The starting design is an antibody Fv that sits against an acidic, largely helical face of a DUF669 domain-containing protein, holding on through its heavy-chain loops. The structures and binding effects described here are all inferred by computation, and none has been measured.

Target: MSEENYNWNKFDKAVDVDEIKKDIKDAEDNSGDYPEIPDDTYEVSVAQMELKESKKGDPMLSIRYKIESGEYKGSLIFYNGVMQPNSQYVGLQIHNNDEMLRSLGVFEDDEVEFNGFKDYADLIMDIAEEVSDNDEYHYELEQTTNKKNKDFKDLKILKLLD

Starting design: VH: EVQLVQSGAEVKKPGSSVKVSCKASGGNFRLFRFSWVRQAPGQGLEWMGVILAIRGKTNYAQKFQGRVTITADESTSTAYMELSSLRSEDTAVYYCARLRRRHLHLDSWGQGTLVTVSS VL: NFMLTQPHSVSESPGKTVTISCTRSSGSIGSSSVQWYQQRPGSAPTTVIYENKKRPSGVPDRFSGSIDSSSNSASLTISGLKTEDEADYYCQSSESSVIYLVFGGGTKLTVL

Computed backbone of the complex, before any changes:
């Protein structure tokens, strides 16, 4: 395939250039002397949390966790829970996001329910307002490497710290 | 199903304190938000405050700030409301209720506790 | 903070329709959900409407709730009135940014 014949515009349809620029800036801000974050359990807070569009235009739960203690203090761990409305897996994707939201300890389990993406965005915003940059909400976050694809990490909140 | 059972009626003298209990059954007590609401005889409902059980984090209505203390004890699944410096106008039925965080709805209520303040 | 104002009392005959208003003094009525509670004498309040217009299981569909942004108010409407509907009714809302609840003053409904 020649580079002259390749239609690069098809990728621009699936991306938010401003969000990519933010991601690039975030990577530059985090590129100092910090090593890659190994699999472990970390004490974290929520630095940022929102429902946004993935680069392919799908709704995505985005959580930026910040490590609060130990060797990697100040480093960021990202949770990106995409929900693809046209995928046969969207139910599982939403379920996984529901479990992450429940683990943050703001809502009771039956209050975390998908009733459309507008409602879900409001739900996520309510949680974000309570937990973001809040020293009263620290968590044990477990990072493990996905057994089927070693390029991906699985994140799990083990408990809300006292 | 969440059920809230409150302690029995109390008679108190002016200047004293009262502590009303609210025992919860069902649900996950650590995640409960307990709200306290009072109602003087022939009067309306008056919100007093709320506690998030797992954090002990409270917010009180301005009218009661400095006189009310709301606490939660996970080991007994019980919330408490203590009102100090009692006056005759504090005579009321005191309710505990579960506050749903999402839309701030009081969806389960205790049976109420009559507190009478008289000399 | 804001206040919620309700009429002190309303009355109506069985089979008719009554509407109880709940007017917010400052800020938008639409900025937070409005709940309605029914309280019979000697009993704890129970929910008849939450999230502006939703009914809990067991509440008949003759109870309905609405929001009117132009008058900055919520309304509880009870159609097909029955004598068992005779009770006190309270609206409740909250601050948008903190957990802080506000009740209306209450409305005594008499079914004649």
């Amino acid at each position: 395939m020649s580079e002259e014949n390749y239609n690069w515009n098809k990728f621009d349809k699936a991306v938010d250039v401003d969000e990519i620029k933010k991601d690039i800036k975030d990577a530059e801000d985090n590129s100092g002397d910090y090593p890659e974050i190994p699999d472990d359990t970390y004490e974290v807070s929520v630095a940022q949390m929102e429902l946004k569009e993935s680069k392919k235009g799908d709704p995505m739960l985005s959580i930026r966790y910040k490590i609060e203690s130990g060797e990697y203090k100040g480093s960021l761990i990202f949770y990106n829970g995409v929900m693809q409305p046209n995928s046969q897996y969207v139910g599982l994707q939403i379920h996984n996001n529901d479990e992450m939201l429940r683990s943050l300890g703001v809502f009771e389990d039956d209050e975390v329910e998908f009733n459309g993406f507008k409602d879900y965005a409001d739900l996520i915003m309510d949680i974000a307002e309570e937990v973001s940059d809040n020293d009263e909400y620290h968590y044990e976050l477990e990072q493990t490497t996905n057994k089927k694809n070693k390029d991906f990490k699985d994140l799990k909140i083990l408990k809300l710290l006292d | 199903e969440v059920q809230l059972v409150q302690s029995g009626a109390e008679v108190k003298k002016p200047g004293s304190s009262v502590k009303v209990s609210c025992k919860a059954s069902g649900g996950n007590f650590r995640l409960f938000r307990f709200s306290w609401v009072r109602q003087a005889p022939g009067q309306g409902l008056e919100w007093m405050g709320v506690i998030l059980a797992i954090r002990g984090k409270t917010n009180y209505a301005q009218k009661f700030q400095g006189r009310v203390t709301i606490t939660a004890d996970e080991s007994t699944s019980t919330a408490y409301m203590e009102l100090s410096s009692l006056r005759s106008e504090d005579t009321a039925v005191y309710y505990c209720a579960r506050l749903r965080r999402r839309h701030l709805h009081l969806d389960s209520w205790g049976q109420g506790t009559l507190v009478t303040v008289s000399s | 903070n804001f206040m919620l104002t309700q009429p002190h009392s309303v009355s109506e005959s069985p089979g008719k329709t009554v509407t109880i208003s709940c007017t917010r003094s400052s800020g938008s009525i639409g900025s937070s959900s409005v709940q309605w509670y029914q309280q019979r004498p000697g009993s704890a309040p129970t929910t008849v409407i939450y999230e502006n217009k939703k009914r809990p299981s067991g509440v008949p569909d003759r109870f309905s709730g609405s929001i009117d942004s132009s008058s900055n108010s919520a309304s509880l409407t009870i159609s097909g009135l029955k004598t068992e509907d005779e009770a006190d009714y309270y609206c409740q809302s909250s601050e948008s940014s903190v957990i802080y609840l506000v009740f209306g003053g209450g409305t005594k409904l008499t079914v004649l």

HC and LC mark the binder's heavy and light chains, each numbered sequentially. In CDR-H3, HC R98, R100, R101 and R102 form salt bridges among target E108, D110, E111, D119 and E130. In CDR-H1, HC R30 and R33 pair with target D162 and E130, while HC L31 and F32 lie against target E108. In CDR-H2, HC I54 and R55 meet target L160 on a strand.

Q: What does HC R30N/L31R/R33D do in round 1?

A: Predicted binding is about the same, so the starting design stays. HC N30 and D33 give up the salt bridges to target D162 and E130, and HC R100 loses its bridge to target E108. HC R31 gains a hydrogen bond to the backbone of target F107, and HC I54 picks up target Y137. These gains may offset the losses, or the two replaced arginines may contribute little.

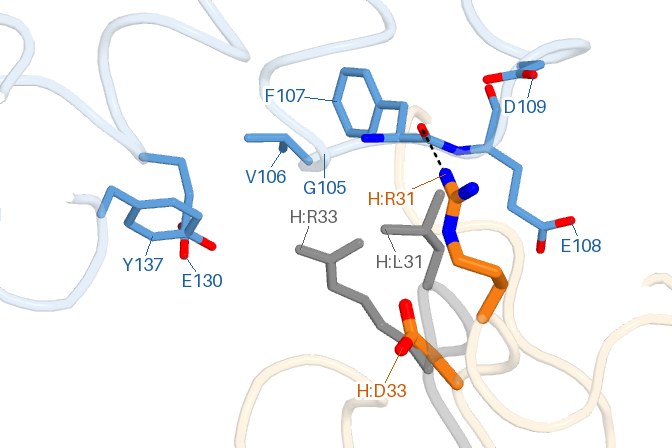
HC L31R and R33D are shown near target V106, F107, E108 and E130, with old side chains gray, new ones orange and target residues blue. These views use one predicted model apiece and draw its polar contacts as dashes; a bond that most other predictions lack is treated as absent in the text.

Q: How does HC L31N/R98H/R102Y fare in round 2?

A: It is expected to be a weaker binder and is set aside. HC H98 offers target E108 a hydrogen bond in place of a salt bridge. HC Y102 keeps target F107 and E111 but lets go of L123 and D119, and HC N31 no longer touches target G105. Removing positive charge from this acidic face is a likely cause, though no single substitution can be blamed.

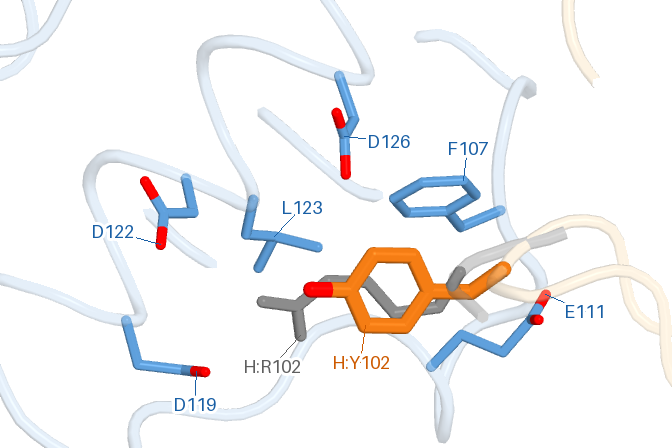
HC R102Y is shown with target F107, E111, D119 and L123.

Q: What comes of HC R55F in round 3?

A: A stronger binder is expected, and this becomes the best design so far. The arginine's hydrogen bonds to the backbone of target E136 and L161 disappear, but the phenylalanine still rests against target E136 and L160 and adds Y137. This patch, with its tyrosine and leucine, seems to favor an aromatic ring over a flexible, charged side chain.

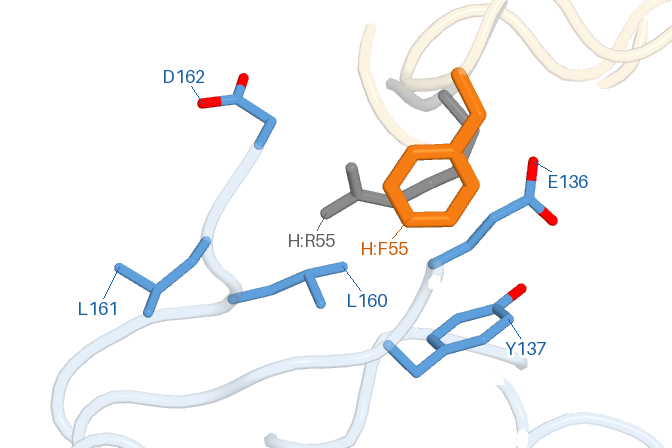
HC R55F is shown with target E136, Y137, L160 and L161.

Q: With HC F55 carried forward, what does HC R30H/L31P/R33V do in round 4?

A: The variant is expected to be a far weaker binder and is dropped. HC H30 and V33 make no lasting contact, while HC P31 lies against target V106, F107 and E108. HC F32 and R100 both lose their hold on target E108. Round 1 removes the same two arginines without a net penalty, so their loss alone seems an incomplete explanation. Proline may distort CDR-H1, or fail to compensate as arginine might.

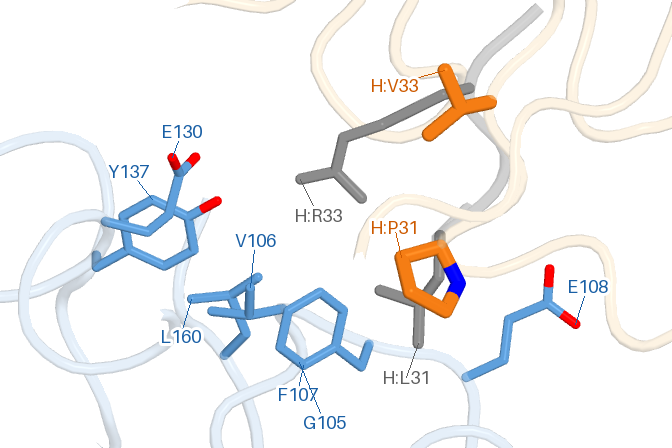
HC L31P and R33V are shown with target V106, F107, E108 and E130.

Q: What about HC L52W/F55S/R100H in round 5?

A: Much weaker binding is predicted, and the substitutions are not kept. The variant cannot be placed reliably on the target, so only the old contacts offer clues. Serine removes the ring that meets target Y137 and L160, and histidine, usually neutral, is a poor stand-in for an arginine among target E108, D110 and E111. Tryptophan may also crowd the site where HC L52 only grazes the target.

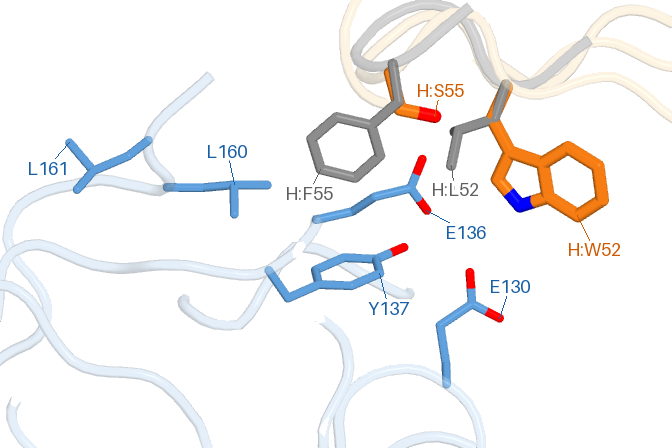
HC F55S and L52W, laid onto the earlier design's pose, are shown with target E130, E136, Y137 and L160.

Q: How does HC L31K with LC K53S/S97T turn out in round 6?

A: This combination is expected to be a stronger binder, and all three substitutions carry forward. Where the leucine touches target G105, HC K31 forms a salt bridge with target D109, hydrogen-bonds to the backbone of target R102 and leans on target E108. Nearby, HC L52, F55 and K57 gain contacts with target V106, Y139 and E136, respectively. The bridges from HC R30 to target D162 and HC R100 to target E111 are lost, as is the contact of HC F55 with target E136. Neither LC position steadily touches the target, so the lysine is the plausible contributor, but it is not tested alone.

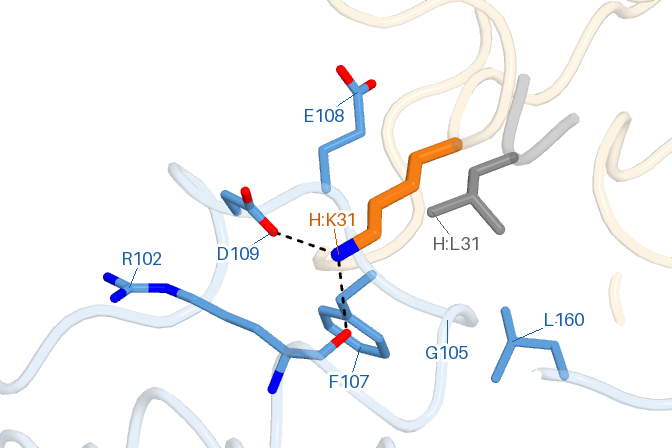
HC L31K is shown with target R102, G105, E108 and D109.

Q: What follows from HC K31E/L52Y/R101Y in round 7?

A: The expected result is a far weaker binder, so the round 6 design stands. HC E31 puts a negative charge beside target D109, and HC Y101 trades the salt bridge with target E130 for a hydrogen bond. HC Y52 bonds to the backbone of target G105, while HC F55 slips off target Y139 and L160. Charge repulsion and poorer packing probably outweigh the new contacts.

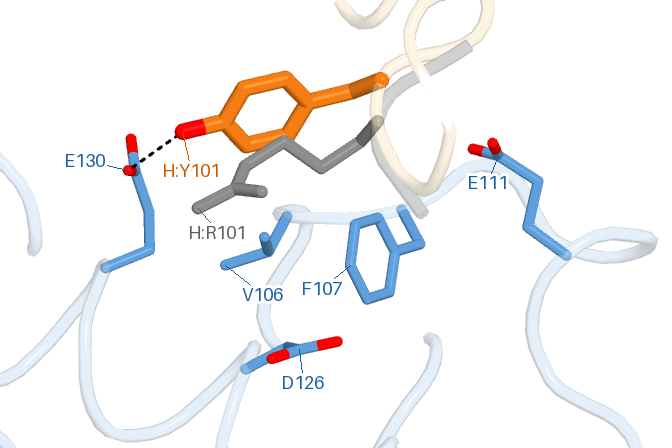
HC R101Y is shown with target V106, F107, E111 and E130.

Q: What does HC K31Y/R33Y/R102H do in round 8?

A: It is expected to bind much more weakly and is discarded. No dependable pose emerges. The three replaced side chains supply salt bridges to target D109, E130, D119 and D126, which largely uncharged rings are unlikely to make up for.

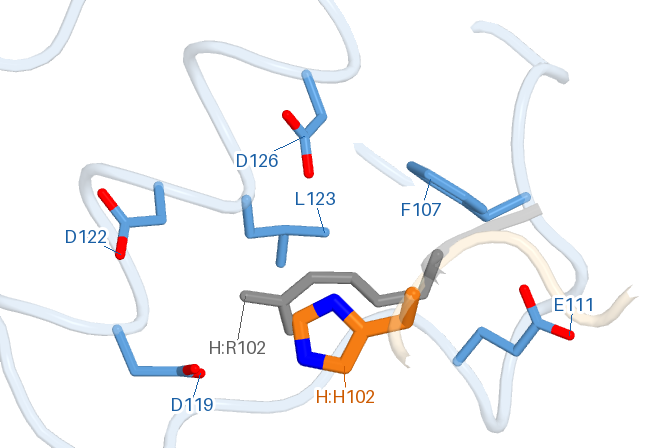
HC R102H is shown with target F107, D119, L123 and D126.

Q: How does HC F55Y/R100N/R102V fare in round 9?

A: Predicted binding falls sharply, leaving the best design so far unchanged. The variant's placement is uncertain, but short, neutral side chains cannot reproduce the bridges from HC R100 to target E108 and D110, or from HC R102 to target D119 and D126. With those changes alongside it, HC Y55 cannot be judged separately.

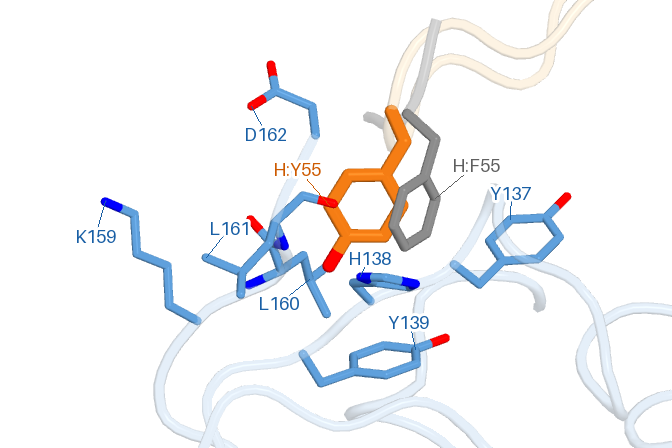
HC F55Y, laid onto the earlier design's pose, is shown with target Y137, Y139 and L160.

Q: What comes of HC I54V/H105G with LC Y100P in round 10?

A: The variant is expected to be a stronger binder and becomes the best design so far. HC V54 touches target L160 just as the isoleucine does, and the other two positions have no stable target contact before or after. HC R102 even loses its hydrogen bond to the backbone of target D119. The contacts do not explain the gain, although glycine and proline could alter the shapes of the loops.

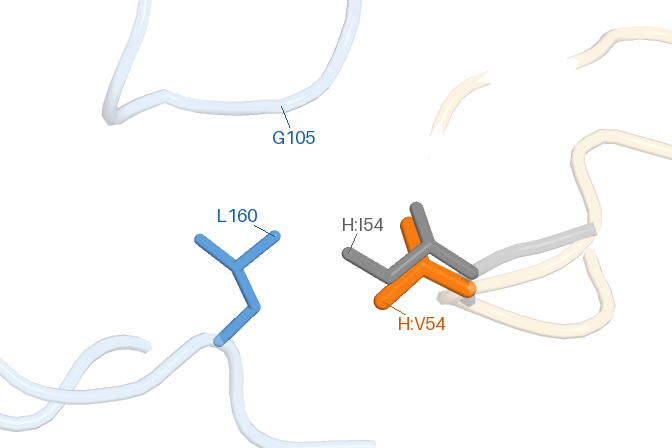
HC I54V is shown with target G105 and L160.

Q: On that design, what does HC R30K/K31A/R102S do in round 11?

A: A far weaker binder is expected, and it is not kept. Its pose is unresolved. HC R30 only brushes the target beforehand, so the likelier costs are the bridge from HC K31 to target D109 and the reach of HC R102 across target F107, E111, L123 and D119.

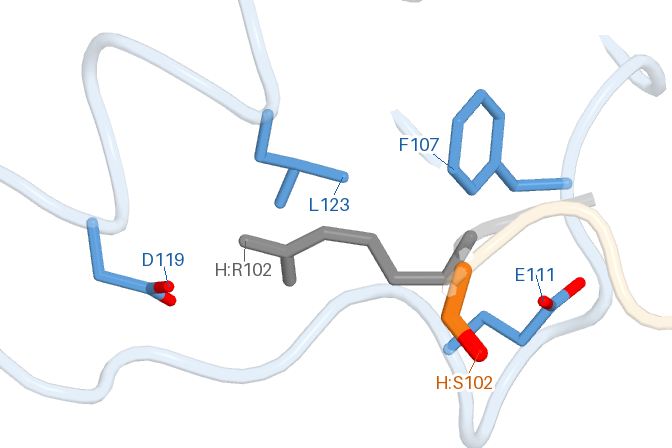
HC R102S, laid onto the earlier design's pose, is shown with target F107, E111, D119 and L123.

Q: What about HC K57I/R100N/R102V in round 12?

A: This variant is predicted to bind far more weakly and is set aside. It has no trustworthy pose. It replaces the lysine lying against target E136 and Y137, and repeats the CDR-H3 substitutions of round 9. The shared outcome points toward the loss of those two arginines, without separating them.

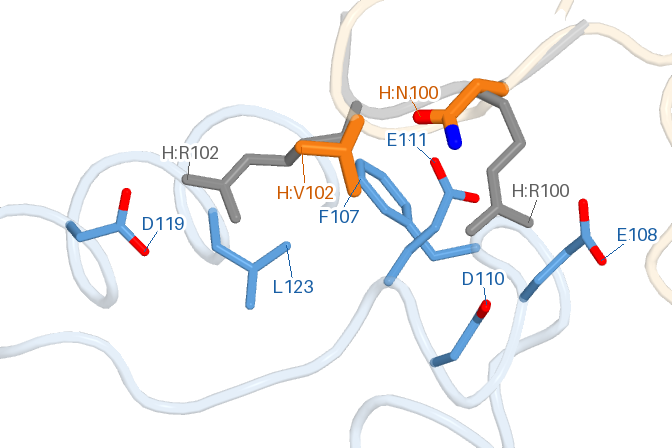
HC R102V and R100N, laid onto the earlier design's pose, are shown with target E108, D110, E111 and D119.

Q: How does HC F55G turn out in round 13?

A: It is expected to be a much weaker binder, so the phenylalanine stays. Glycine gives up the ring's contacts with target G105, Y137, Y139 and L160 and merely skims target D162. HC L52 also loses target V106, and HC K57 loses target Y137. The ring appears both to fill this patch and to steady its neighbors.

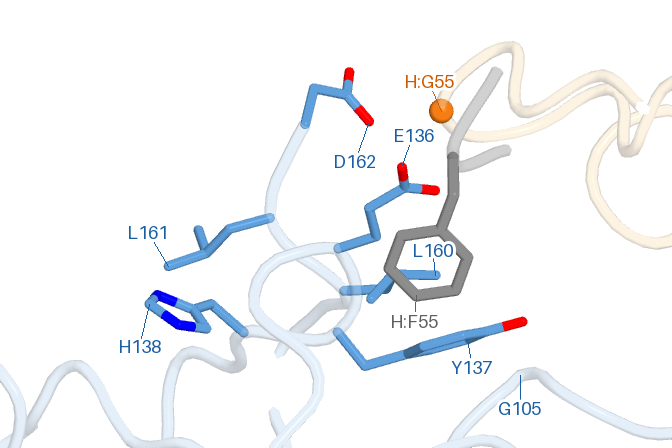
HC F55G is shown with target G105, Y137, L160 and D162.

Q: What follows from HC R98K/R101Y/R102V in round 14?

A: Far weaker binding is expected, and none of the three carries forward. The variant cannot be positioned with confidence. HC K98 retains a charge that could pair with target E108, but tyrosine and valine cannot form the salt bridges to target E130 and D119, which probably loosens the grip of CDR-H3.

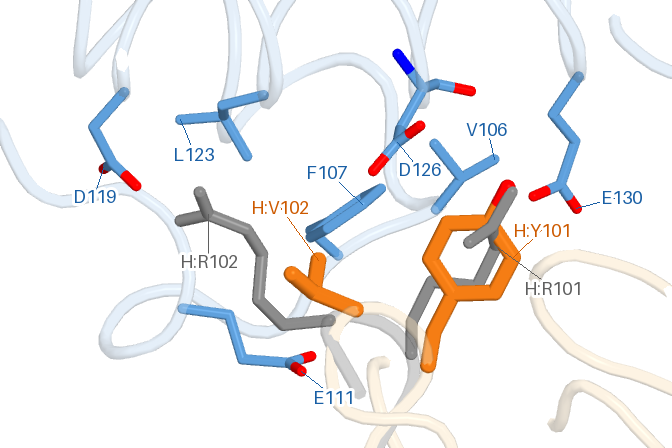
HC R101Y and R102V, laid onto the earlier design's pose, are shown with target F107, E111, D119 and E130.

Q: What does HC L52G do in round 15?

A: The prediction is a much weaker binder, so the leucine stays. Its contact with target V106 vanishes and the binder shifts. HC R33 loses its hydrogen bond to the backbone of target V106, HC V54 leaves target L160, and HC F55 leaves target G105. Despite its modest direct contact, HC L52 seems to brace the surrounding interface.

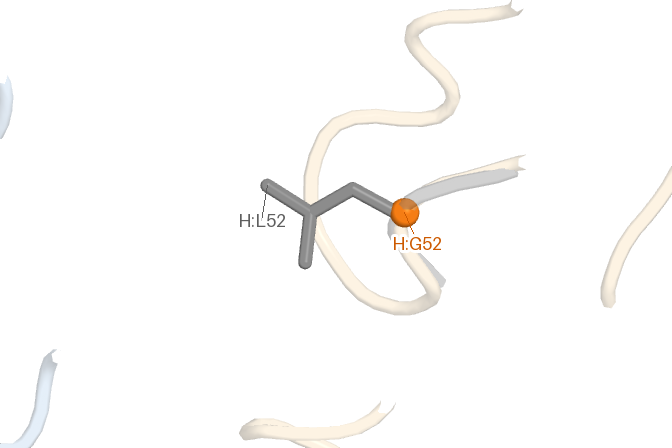
HC L52G is shown with the old binder laid onto the new pose and no target residue near enough to draw.

The best design overall comes from round 10 and is expected to be a far stronger binder than the start, with a confidently modelled interface. It carries HC L31K/I54V/R55F/H105G and LC K53S/S97T/Y100P.

Final design: VH: EVQLVQSGAEVKKPGSSVKVSCKASGGNFRKFRFSWVRQAPGQGLEWMGVILAVFGKTNYAQKFQGRVTITADESTSTAYMELSSLRSEDTAVYYCARLRRRHLGLDSWGQGTLVTVSS VL: NFMLTQPHSVSESPGKTVTISCTRSSGSIGSSSVQWYQQRPGSAPTTVIYENSKRPSGVPDRFSGSIDSSSNSASLTISGLKTEDEADYYCQSSESTVIPLVFGGGTKLTVL

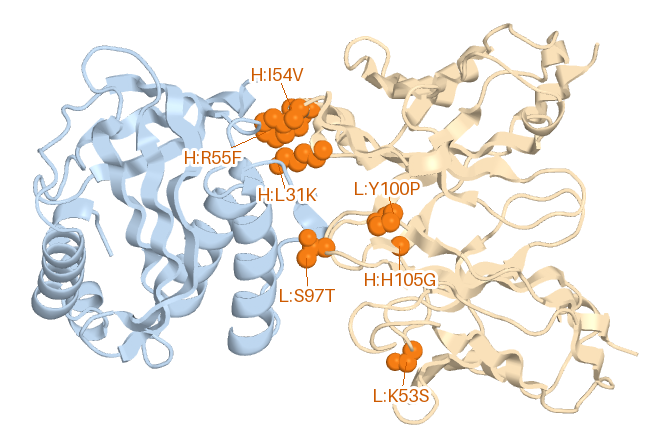
The whole final complex is shown with the target pale blue, the binder pale orange and the side chains that differ from the start as orange spheres.

Against this target, the predictions favor long, positive side chains facing the acidic helices. HC R98 and R100 pair with target E108, with HC R100 also reaching target D110. HC R101 and R102 lie against target F107 while bridging to target E130 and D119. Lysine at HC 31 appears to suit target D109. HC R30 and R33 look more negotiable, at least alongside a positive residue at HC 31.

In CDR-H2, the predictions favor hydrophobic packing: phenylalanine at HC 55 against target Y137, Y139 and L160, leucine at HC 52 against target V106, and a branched aliphatic residue at HC 54. Positions 52 and 55 have the clearest evidence, since each is changed alone. The predictions argue against glycine at either one and, less directly, against acid or proline at HC 31 and against trading the CDR-H3 arginines for neutral side chains.